# Side-chain edits in a minibinder directed at a bacterial PUA-like domain

The surface covered by the binder was formed mostly by loops, with a short helical stretch alongside, and was rich in aspartate and glutamate interspersed with valine, tyrosine and proline. It belonged to the target, a predicted bacterial RNA-binding protein containing a PUA-like domain.

Target sequence: MNYWLMKSEPDVYSWDDLVRDKKTVWEGVRNYQARNNLKAMKKGDLAFFYHSNEGKAIVGIAKIVKEHYPDPTDNEWSVVDISPDKKLKTPITLAQIKSDKRLTDMALVRVSRLSVQPVKKEEFDMVIALSEGK

Starting sequence of the 71-residue minibinder: QLSLFEILLAEIHEFYYKFFSKYNLNASLFKRIVYRIVRRLLKKNGIKMSKKDIKKLVKRLIKKFNKLMKQ

Here is the predicted structure of the unmutated complex.
């Protein structure tokens, strides 16, 4: 099982929108590294849902429910389908992640412009632990 | 000569038929894709527009598109 983080502008598509929809096509990726990450996803993988821009926080966990397939508007690019899995008990901000020595190696900190990125299992578990009560 | 609005509407129409034939298309996904089409085309043509104005344009485009599809 692999772990990921996916960025969304909340005023375009929020966690609450994903919960309402129950499933969505994760479309609009036009960066080669992000596309390669989509292609590496497996059904059942988990992904942090990260609110970019105004939000700057991880707010939930999505699950990959359909593996990569061609973007219908441009077959050079790829999409996946995701569903909401679990809302974080407390959102974990980018600032909190940057201030935690255990998490400063996360791609979210090191590669700020990558909208779909891998997350190590230990990093994934630490973010969840922080959300739940640290 | 086609206006920006008419160009966008044509692009939305093309996407709708291509996507509708292959995937379930709900209102939320459609709105998000229209928003991306607008942003991409504005950037390509060097047109600057605020997020607020882009959202208004998207709303107008969707309203017009839905009206046309009822005919």
């Amino acid at each position: 099982m692999n772990y990921w983080l996916m960025k969304s502008e909340p005023d375009v598509y929020s966690w609450d929108d994903l919960v309402r929809d129950k499933k969505t096509v994760w479309e609009g990726v036009r960066n080669y590294q992000a596309r390669n990450n989509l292609k590496a996803m497996k059904k059942g993988d988990l992904a942090f849902f990260y609110h970019s821009n105004e939000g700057k926080a991880i707010v939930g966990i999505a699950k990959i429910v359909k593996e990569h397939y061609p973007d219908p508007t441009d077959n050079e690019w790829s999409v996946v389908d995701i569903s909401p899995d679990k809302k974080l008990k407390t959102p974990i901000t980018l600032a909190q992640i940057k201030s935690d020595k255990r998490l400063t190696d996360m791609a979210l900190v090191r590669v700020s412009r990558l909208s779909v990125q891998p997350v190590k299992k230990e990093e994934f578990d630490m973010v969840i632990a922080l959300s739940e009560g640290k | 000569q086609l206006s920006l609005f008419e160009i966008l509407l044509a692009e939305i129409h093309e996407f709708y038929y291509k996507f509708f034939s292959k995937y379930n298309l709900n209102a939320s996904l459609f709105k998000r894709i229209v928003y991306r089409i607008v942003r991409r085309l504005l950037k390509k043509n060097g047109i600057k527009m605020s997020k607020k104005d882009i959202k208004k344009l998207v709303k107008r485009l969707i309203k017009k598109f839905n009206k046309l599809m009822k005919q």

All structures were modelled, and every gain, loss or preservation of binding was computed rather than measured.

In the starting model, the binder's second helix presented R32, R36 and R39 to the target's acidic loops, while K51 and K55 on the third helix paired with the target's D11. F15 and F19 on the first helix, together with Y23 in the following loop, lay against the target segment from Y69 to T73. Each candidate was made from, and compared with, the best design so far, here called the template.

## R32→Y

Relative to the template, R32→Y was predicted to weaken the association with the target greatly. From the second helix, the arginine had packed against the target's V12 and Y13, hydrogen-bonded to T24 and the V25 backbone, and formed a salt bridge with E27. The candidate could not be placed reliably, but an uncharged, rigid tyrosine presumably could not reproduce this network.

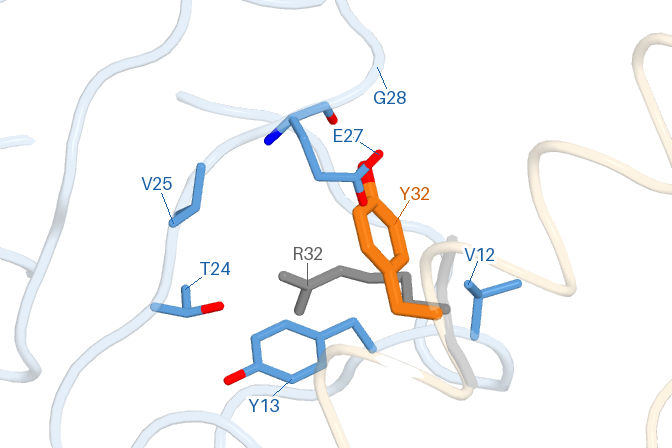
Binder edit R32→Y laid onto the template's pose near target V12, Y13, T24, V25 and E27, with the old side chain gray, the new one orange and target residues blue. Here and below, any dashes link polar atoms that lie close in one sampled model; the text counts only contacts that most of the models share.

## R36→E, R39→Q and K51→R

For R36→E, R39→Q and K51→R together, the predicted outcome was a large loss of affinity. R36 had paired with the target's E27, R39 with E9, and K51 with D11 and E54. No dependable pose emerged. Placing a glutamate opposite E27 while neutralising position 39 plausibly spoiled the charge complementarity, although no edit could be singled out.

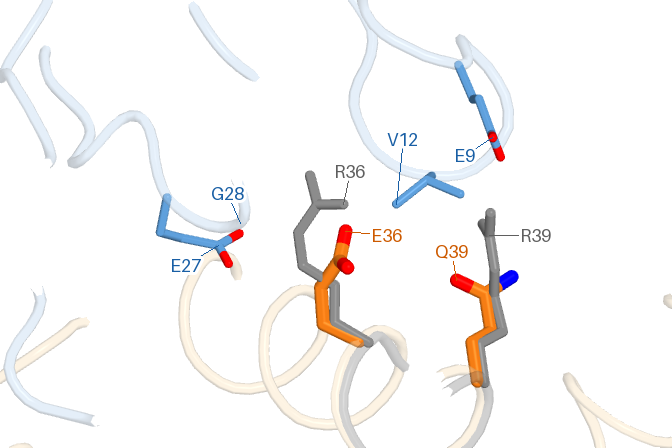
Binder edits R36→E and R39→Q laid onto the template's pose near target E9, E27 and G28.

## R39→P

With R39→P, the binder underperformed the template in predicted binding. Its position on the target became uncertain. Proline could not form the arginine's salt bridge with the target's E9, and it also tends to distort helices, so either the lost charge or a disturbed second helix might have been responsible.

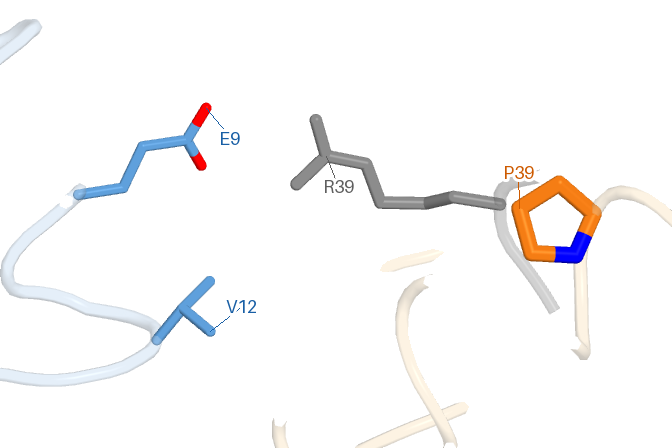
Binder edit R39→P beside target E9 and V12.

## Y35→F

Once the binder acquired Y35→F, the complex was expected to be about as stable as before. Both rings packed from the second helix onto the target's V12, suggesting that the hydroxyl was dispensable. Elsewhere, the binder's K51 gained a salt bridge with the target's E9 and replaced K55 in packing against D11. The edit was not retained.

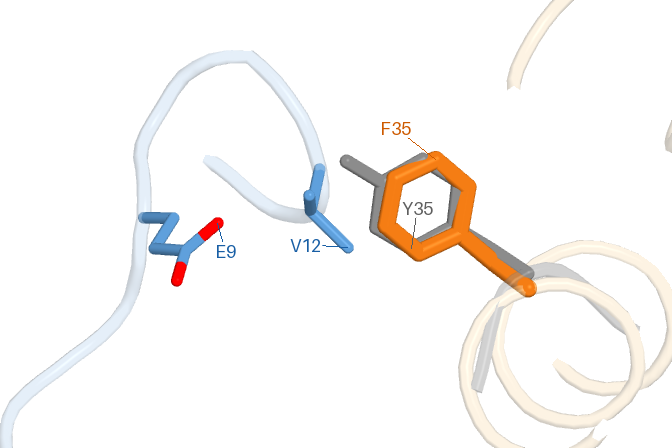
Binder edit Y35→F beside target E9 and V12.

## K18→V, R36→T and R39→K

Combining K18→V, R36→T and R39→K weakened the modelled association with the target. On the first helix, K18 had only grazed the target's P72 and T73, whereas R36 and R39 had paired with E27 and E9. Lysine preserved the charge at position 39, but threonine removed it at 36. That loss was a possible cause, though the grouped edits and an unresolved pose prevented attribution.

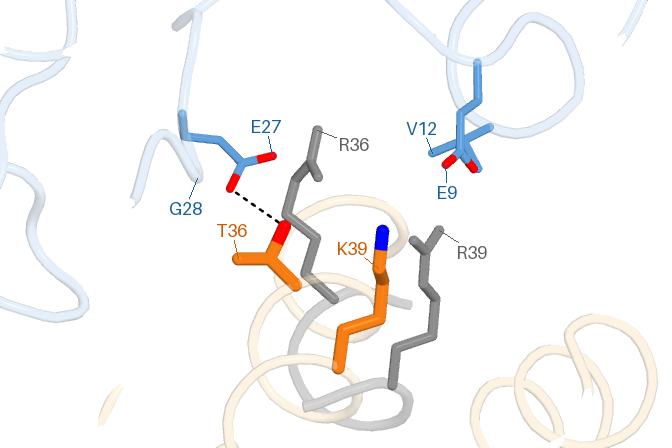
Binder edits R36→T and R39→K near target E9, E27 and G28.

## I33→L, R40→F and K51→T

The prediction for I33→L, R40→F and K51→T was a loss of affinity. On the second helix, I33 had scarcely reached the target's E27, and R40 had lain near the like-charged target residue R30. Any relief of that repulsion was apparently outweighed, perhaps because threonine could not replace K51's salt bridges with D11 and E54. The candidate had no reliable pose against which to check this.

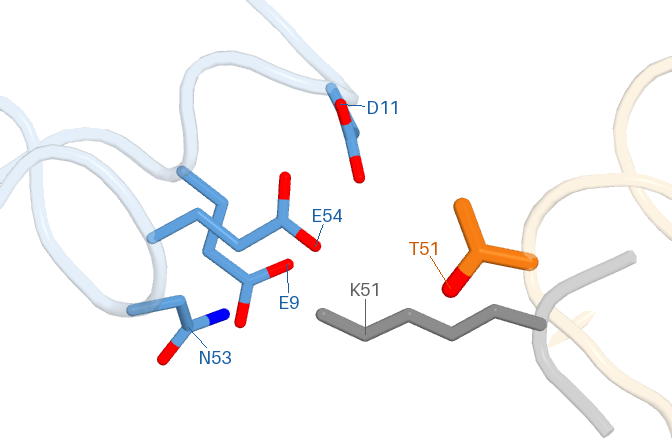
Binder edit K51→T near target D11, N53 and E54.

## K51→H

Carrying K51→H, the binder was predicted to perform much like the template. Histidine exchanged the lysine's salt bridges with the target's D11 and E54 for a hydrogen bond to D11. Meanwhile, the binder's S28 gained packing on Y13, and its Y23 lost contact with Y69 and the P70 backbone. A full positive charge thus seemed unnecessary here when a polar contact remained. The template was unchanged.

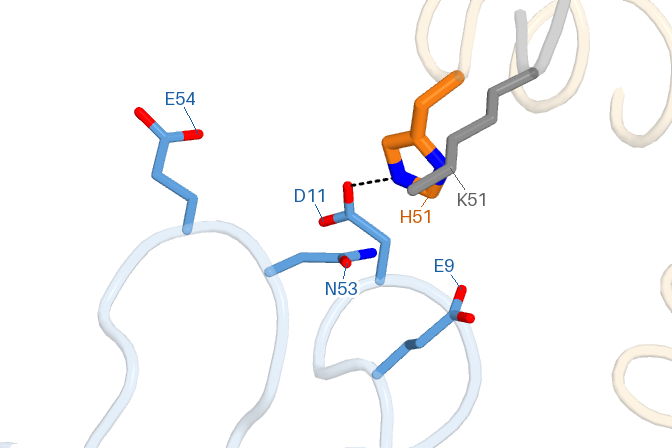
Binder edit K51→H near target D11, N53 and E54.

## R32→H

With R32→H in place, the complex was expected to be far less stable. No trustworthy binding arrangement was found. Although histidine can donate hydrogen bonds, it is short and mostly neutral, and probably could not both pair with the target's E27 and reach T24 and the V25 backbone as arginine had.

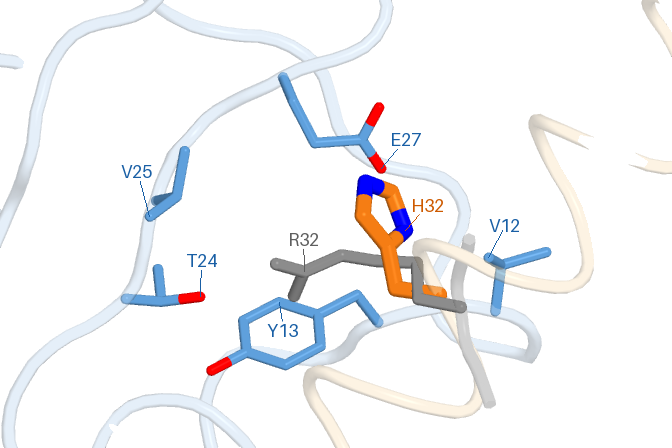
Binder edit R32→H among target V12, Y13, T24, V25 and E27.

## L29→I

Compared with the template, L29→I did not appreciably alter the predicted association. The leucine on the second helix had only brushed the target, whereas isoleucine packed against D21 and T24. The binder's N26 also engaged D21, and F19 reached V25, but Y23 lost its hydrogen bond to the P70 backbone and R36 its packing on E27. These shifts apparently balanced, and leucine was kept.

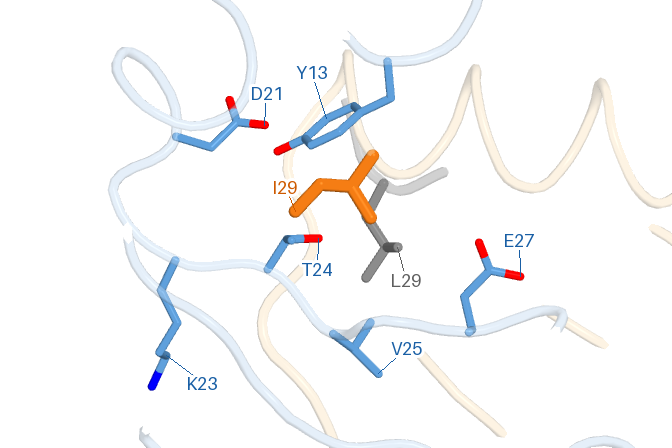
Binder edit L29→I near target D21, T24, V25 and E27.

## K18→M

For K18→M, the computed outcome was a loss of affinity. The lysine had made only marginal contact with the target's P72 and T73, and the methionine candidate could not be positioned with confidence. So slight an original contact did not explain the result.

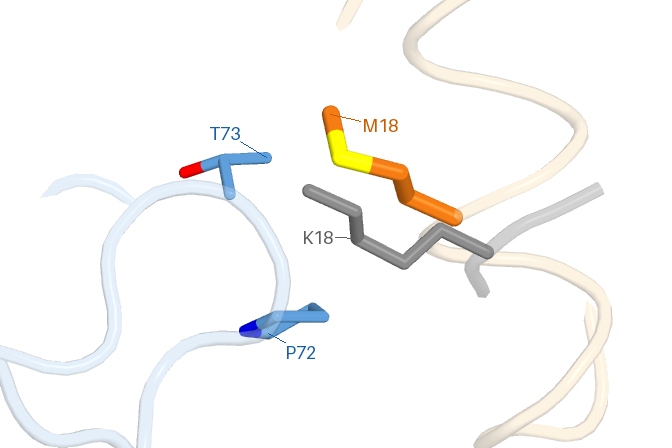
Binder edit K18→M beside target P72 and T73.

## F15→L, R39→P and K51→Q

The binder bearing F15→L, R39→P and K51→Q fell short of the template in predicted affinity. F15 had rested on the target's T73, while R39 and K51 had paired with E9, D11 and E54. The new pose was uncertain. Because R39→P had been unfavourable alone, it might have accounted for the decline, leaving the effects of the other edits unknown.

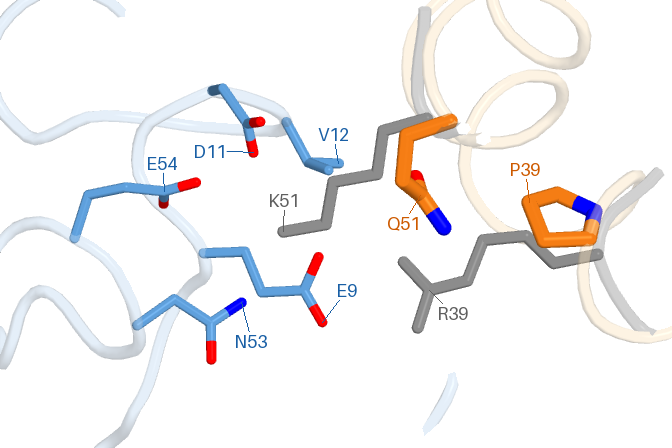
Binder edits K51→Q and R39→P laid onto the template's pose near target E9, D11 and E54.

## R32→L

Given R32→L, the modelled complex became much less stable. Leucine offered a hydrocarbon surface for the target's V12 and Y13, but neither charge nor side-chain hydrogen bonds, and no credible pose resulted. Together with tyrosine and histidine, it suggested that this site required arginine's combination of reach, positive charge and hydrogen-bond donors.

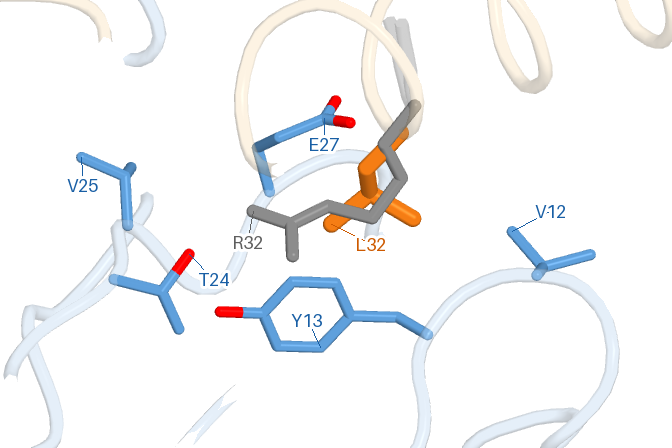
Binder edit R32→L among target V12, Y13, T24, V25 and E27.

## F15→E

Relative to the template, F15→E strengthened the predicted association with the target. Glutamate packed on the target's T73, as phenylalanine had. Around it, the binder's K18 settled onto T73, F19 reached E27, and Y23 shifted its hydrogen bond from the P70 backbone to Y69. S28 lost its hydrogen bond to D21, and K55 its packing on D11.

No new salt bridge explained the gain, which may instead have reflected a small resettling of the first helix. This candidate became the template.

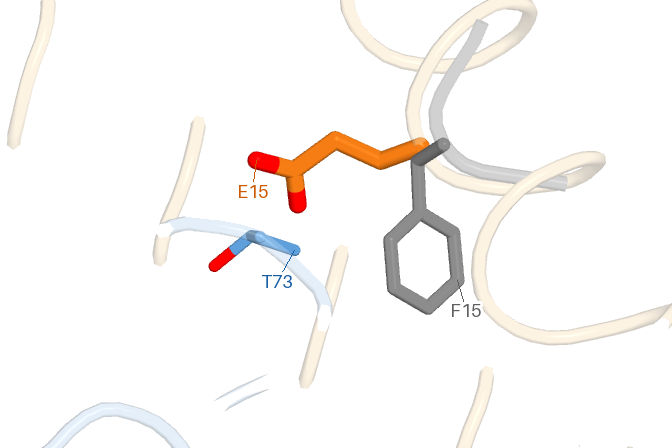
Binder edit F15→E beside target T73.

## K18→L, Y23→T and N26→T

For K18→L, Y23→T and N26→T together, the predicted outcome was a large gain of affinity. Leucine preserved the packing of position 18 on the target's T73. In the loop after the first helix, T23 kept the tyrosine's contact with V25 but gave up Y69 and P72, while T26 retained the asparagine's hydrogen bond to D21 and added packing against it.

The binder's S28 gained a hydrogen bond and packing with the target's D17. R32 acquired packing on W26 while losing its hydrogen bonds to T24 and the V25 backbone, so those particular bonds appeared dispensable. Compact threonines may have let the loop and second helix seat more closely, but no edit was isolated. All three were carried forward into the new template.

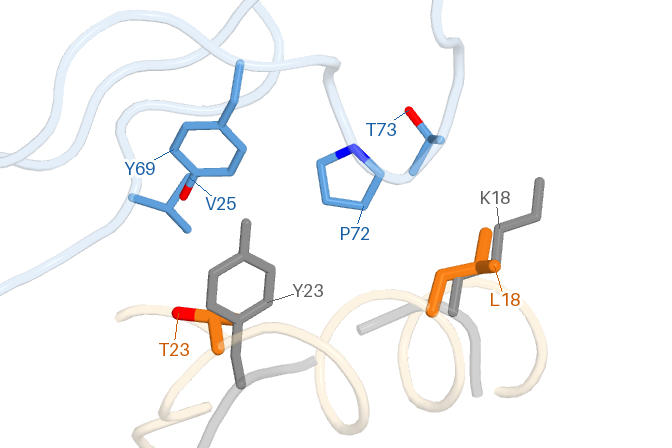
Binder edits Y23→T and K18→L near target V25, Y69, P72 and T73.

## K22→V

With K22→V, the binder was predicted to underperform the template by a wide margin. The lysine, near the end of the first helix, had packed against the target's P72, which valine hardly reached. The binder's L29 also lost its packing on V25. Lysine's long aliphatic stem probably supplied a contact that the short, branched valine could not, and valine's poor helix propensity may have contributed.

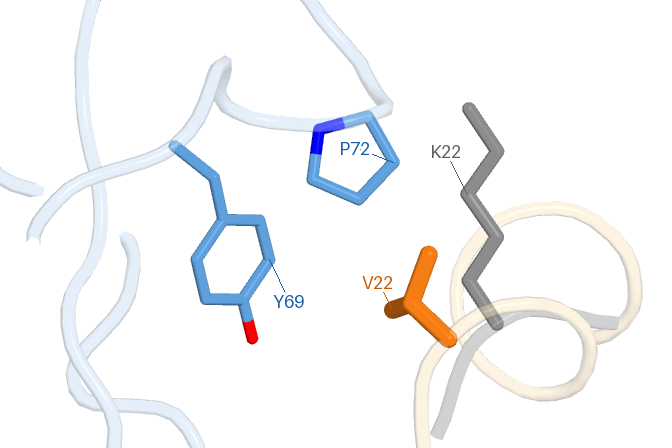
Binder edit K22→V near target Y69 and P72.

## L25→V, Y35→F and K48→E

After L25→V, Y35→F and K48→E, the complex was expected to remain about as stable as before. Loop positions 25 and 48 had no persistent contact with the target before or after editing, and F35 preserved the packing on V12. The binder's K55 gained a salt bridge with the target's D11 without evident benefit. None of the edits was retained.

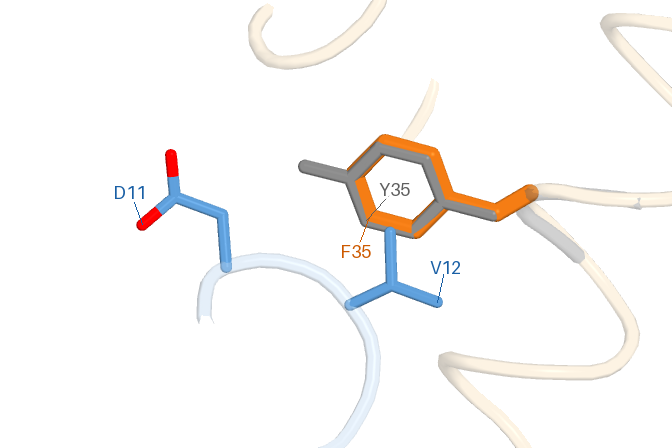
Binder edit Y35→F near target D11 and V12.

## Y35→F

Applied alone to the current template, Y35→F left the predicted association essentially unaltered. The ring again lay on the target's V12. The binder's K51 gained salt bridges with E9 and D11, while K31 lost its contacts with V12 and the D11 backbone. The hydroxyl again appeared unimportant, and the template was kept.

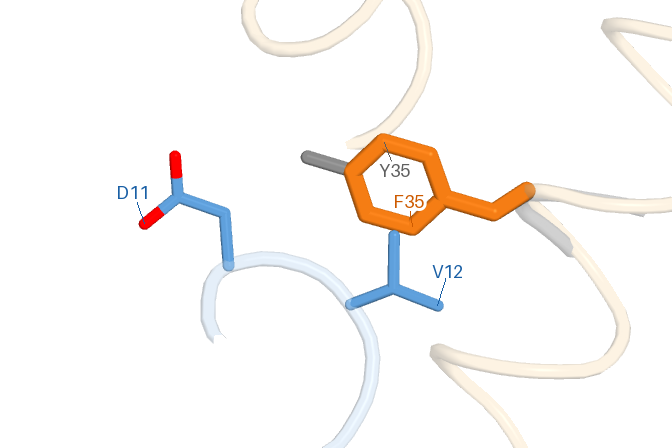
Binder edit Y35→F beside target D11 and V12.

## L2→K

For L2→K, the prediction was no appreciable change in affinity. Neither side chain made lasting contact with the target from this position at the binder's N-terminus, which probably explained why the added charge mattered little. The edit was not adopted.

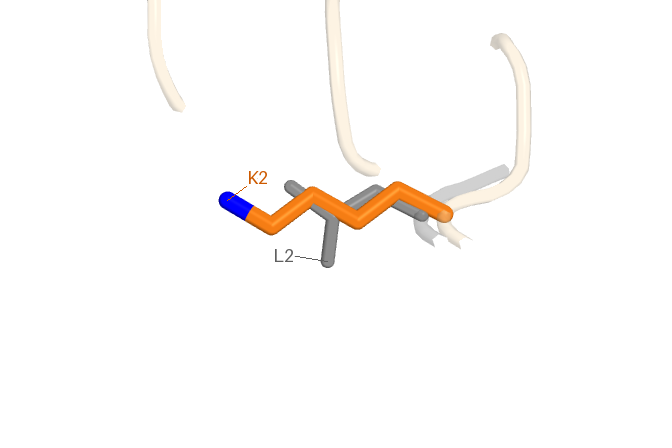
Binder edit L2→K, with no target residue near enough to be drawn.

## The resulting design

The best design carried F15→E, K18→L, Y23→T and N26→T. It had a confidently modelled interface and far stronger predicted binding than the starting design.

Final sequence: QLSLFEILLAEIHEEYYLFFSKTNLTASLFKRIVYRIVRRLLKKNGIKMSKKDIKKLVKRLIKKFNKLMKQ

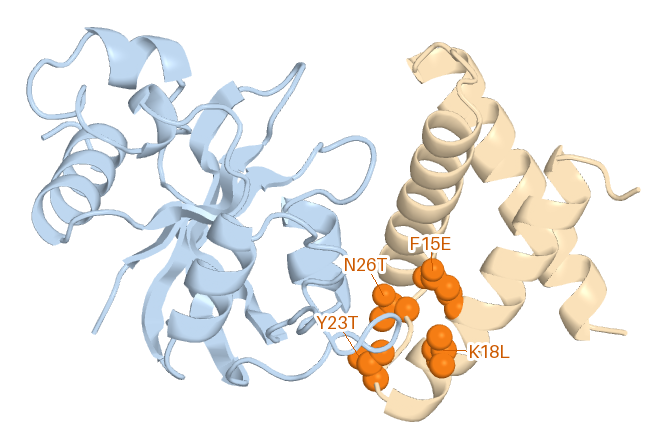
The whole final complex, with the target pale blue, the binder pale orange and the side chains that differ from the start as orange spheres.

## What the target wanted from a binder

The predictions favoured a basic second helix facing the target's acidic loops. Arginine at binder position 32 was the clearest requirement, pairing with E27 while packing against V12, Y13 and W26. R36 and R39 added salt bridges with E27 and E9, although their charges were never tested in isolation from other effects. Either tyrosine or phenylalanine at position 35 served to cover V12, and position 51 accepted lysine or histidine.

Along the first helix, the models favoured glutamate over phenylalanine at position 15 and the long lysine at 22 against the target's P72, with the unedited F19 packing between V25, E27, P72 and T73. Leucine at 18 and threonines at 23 and 26, facing T73, V25 and D21 respectively, were supported only as a set.

The predictions argued against replacing R32, placing proline at 39, shortening K22 to valine or introducing methionine at 18 in the starting design. They also cautioned against removing positive charge opposite E27, and gave little reason to edit positions that did not reach the target.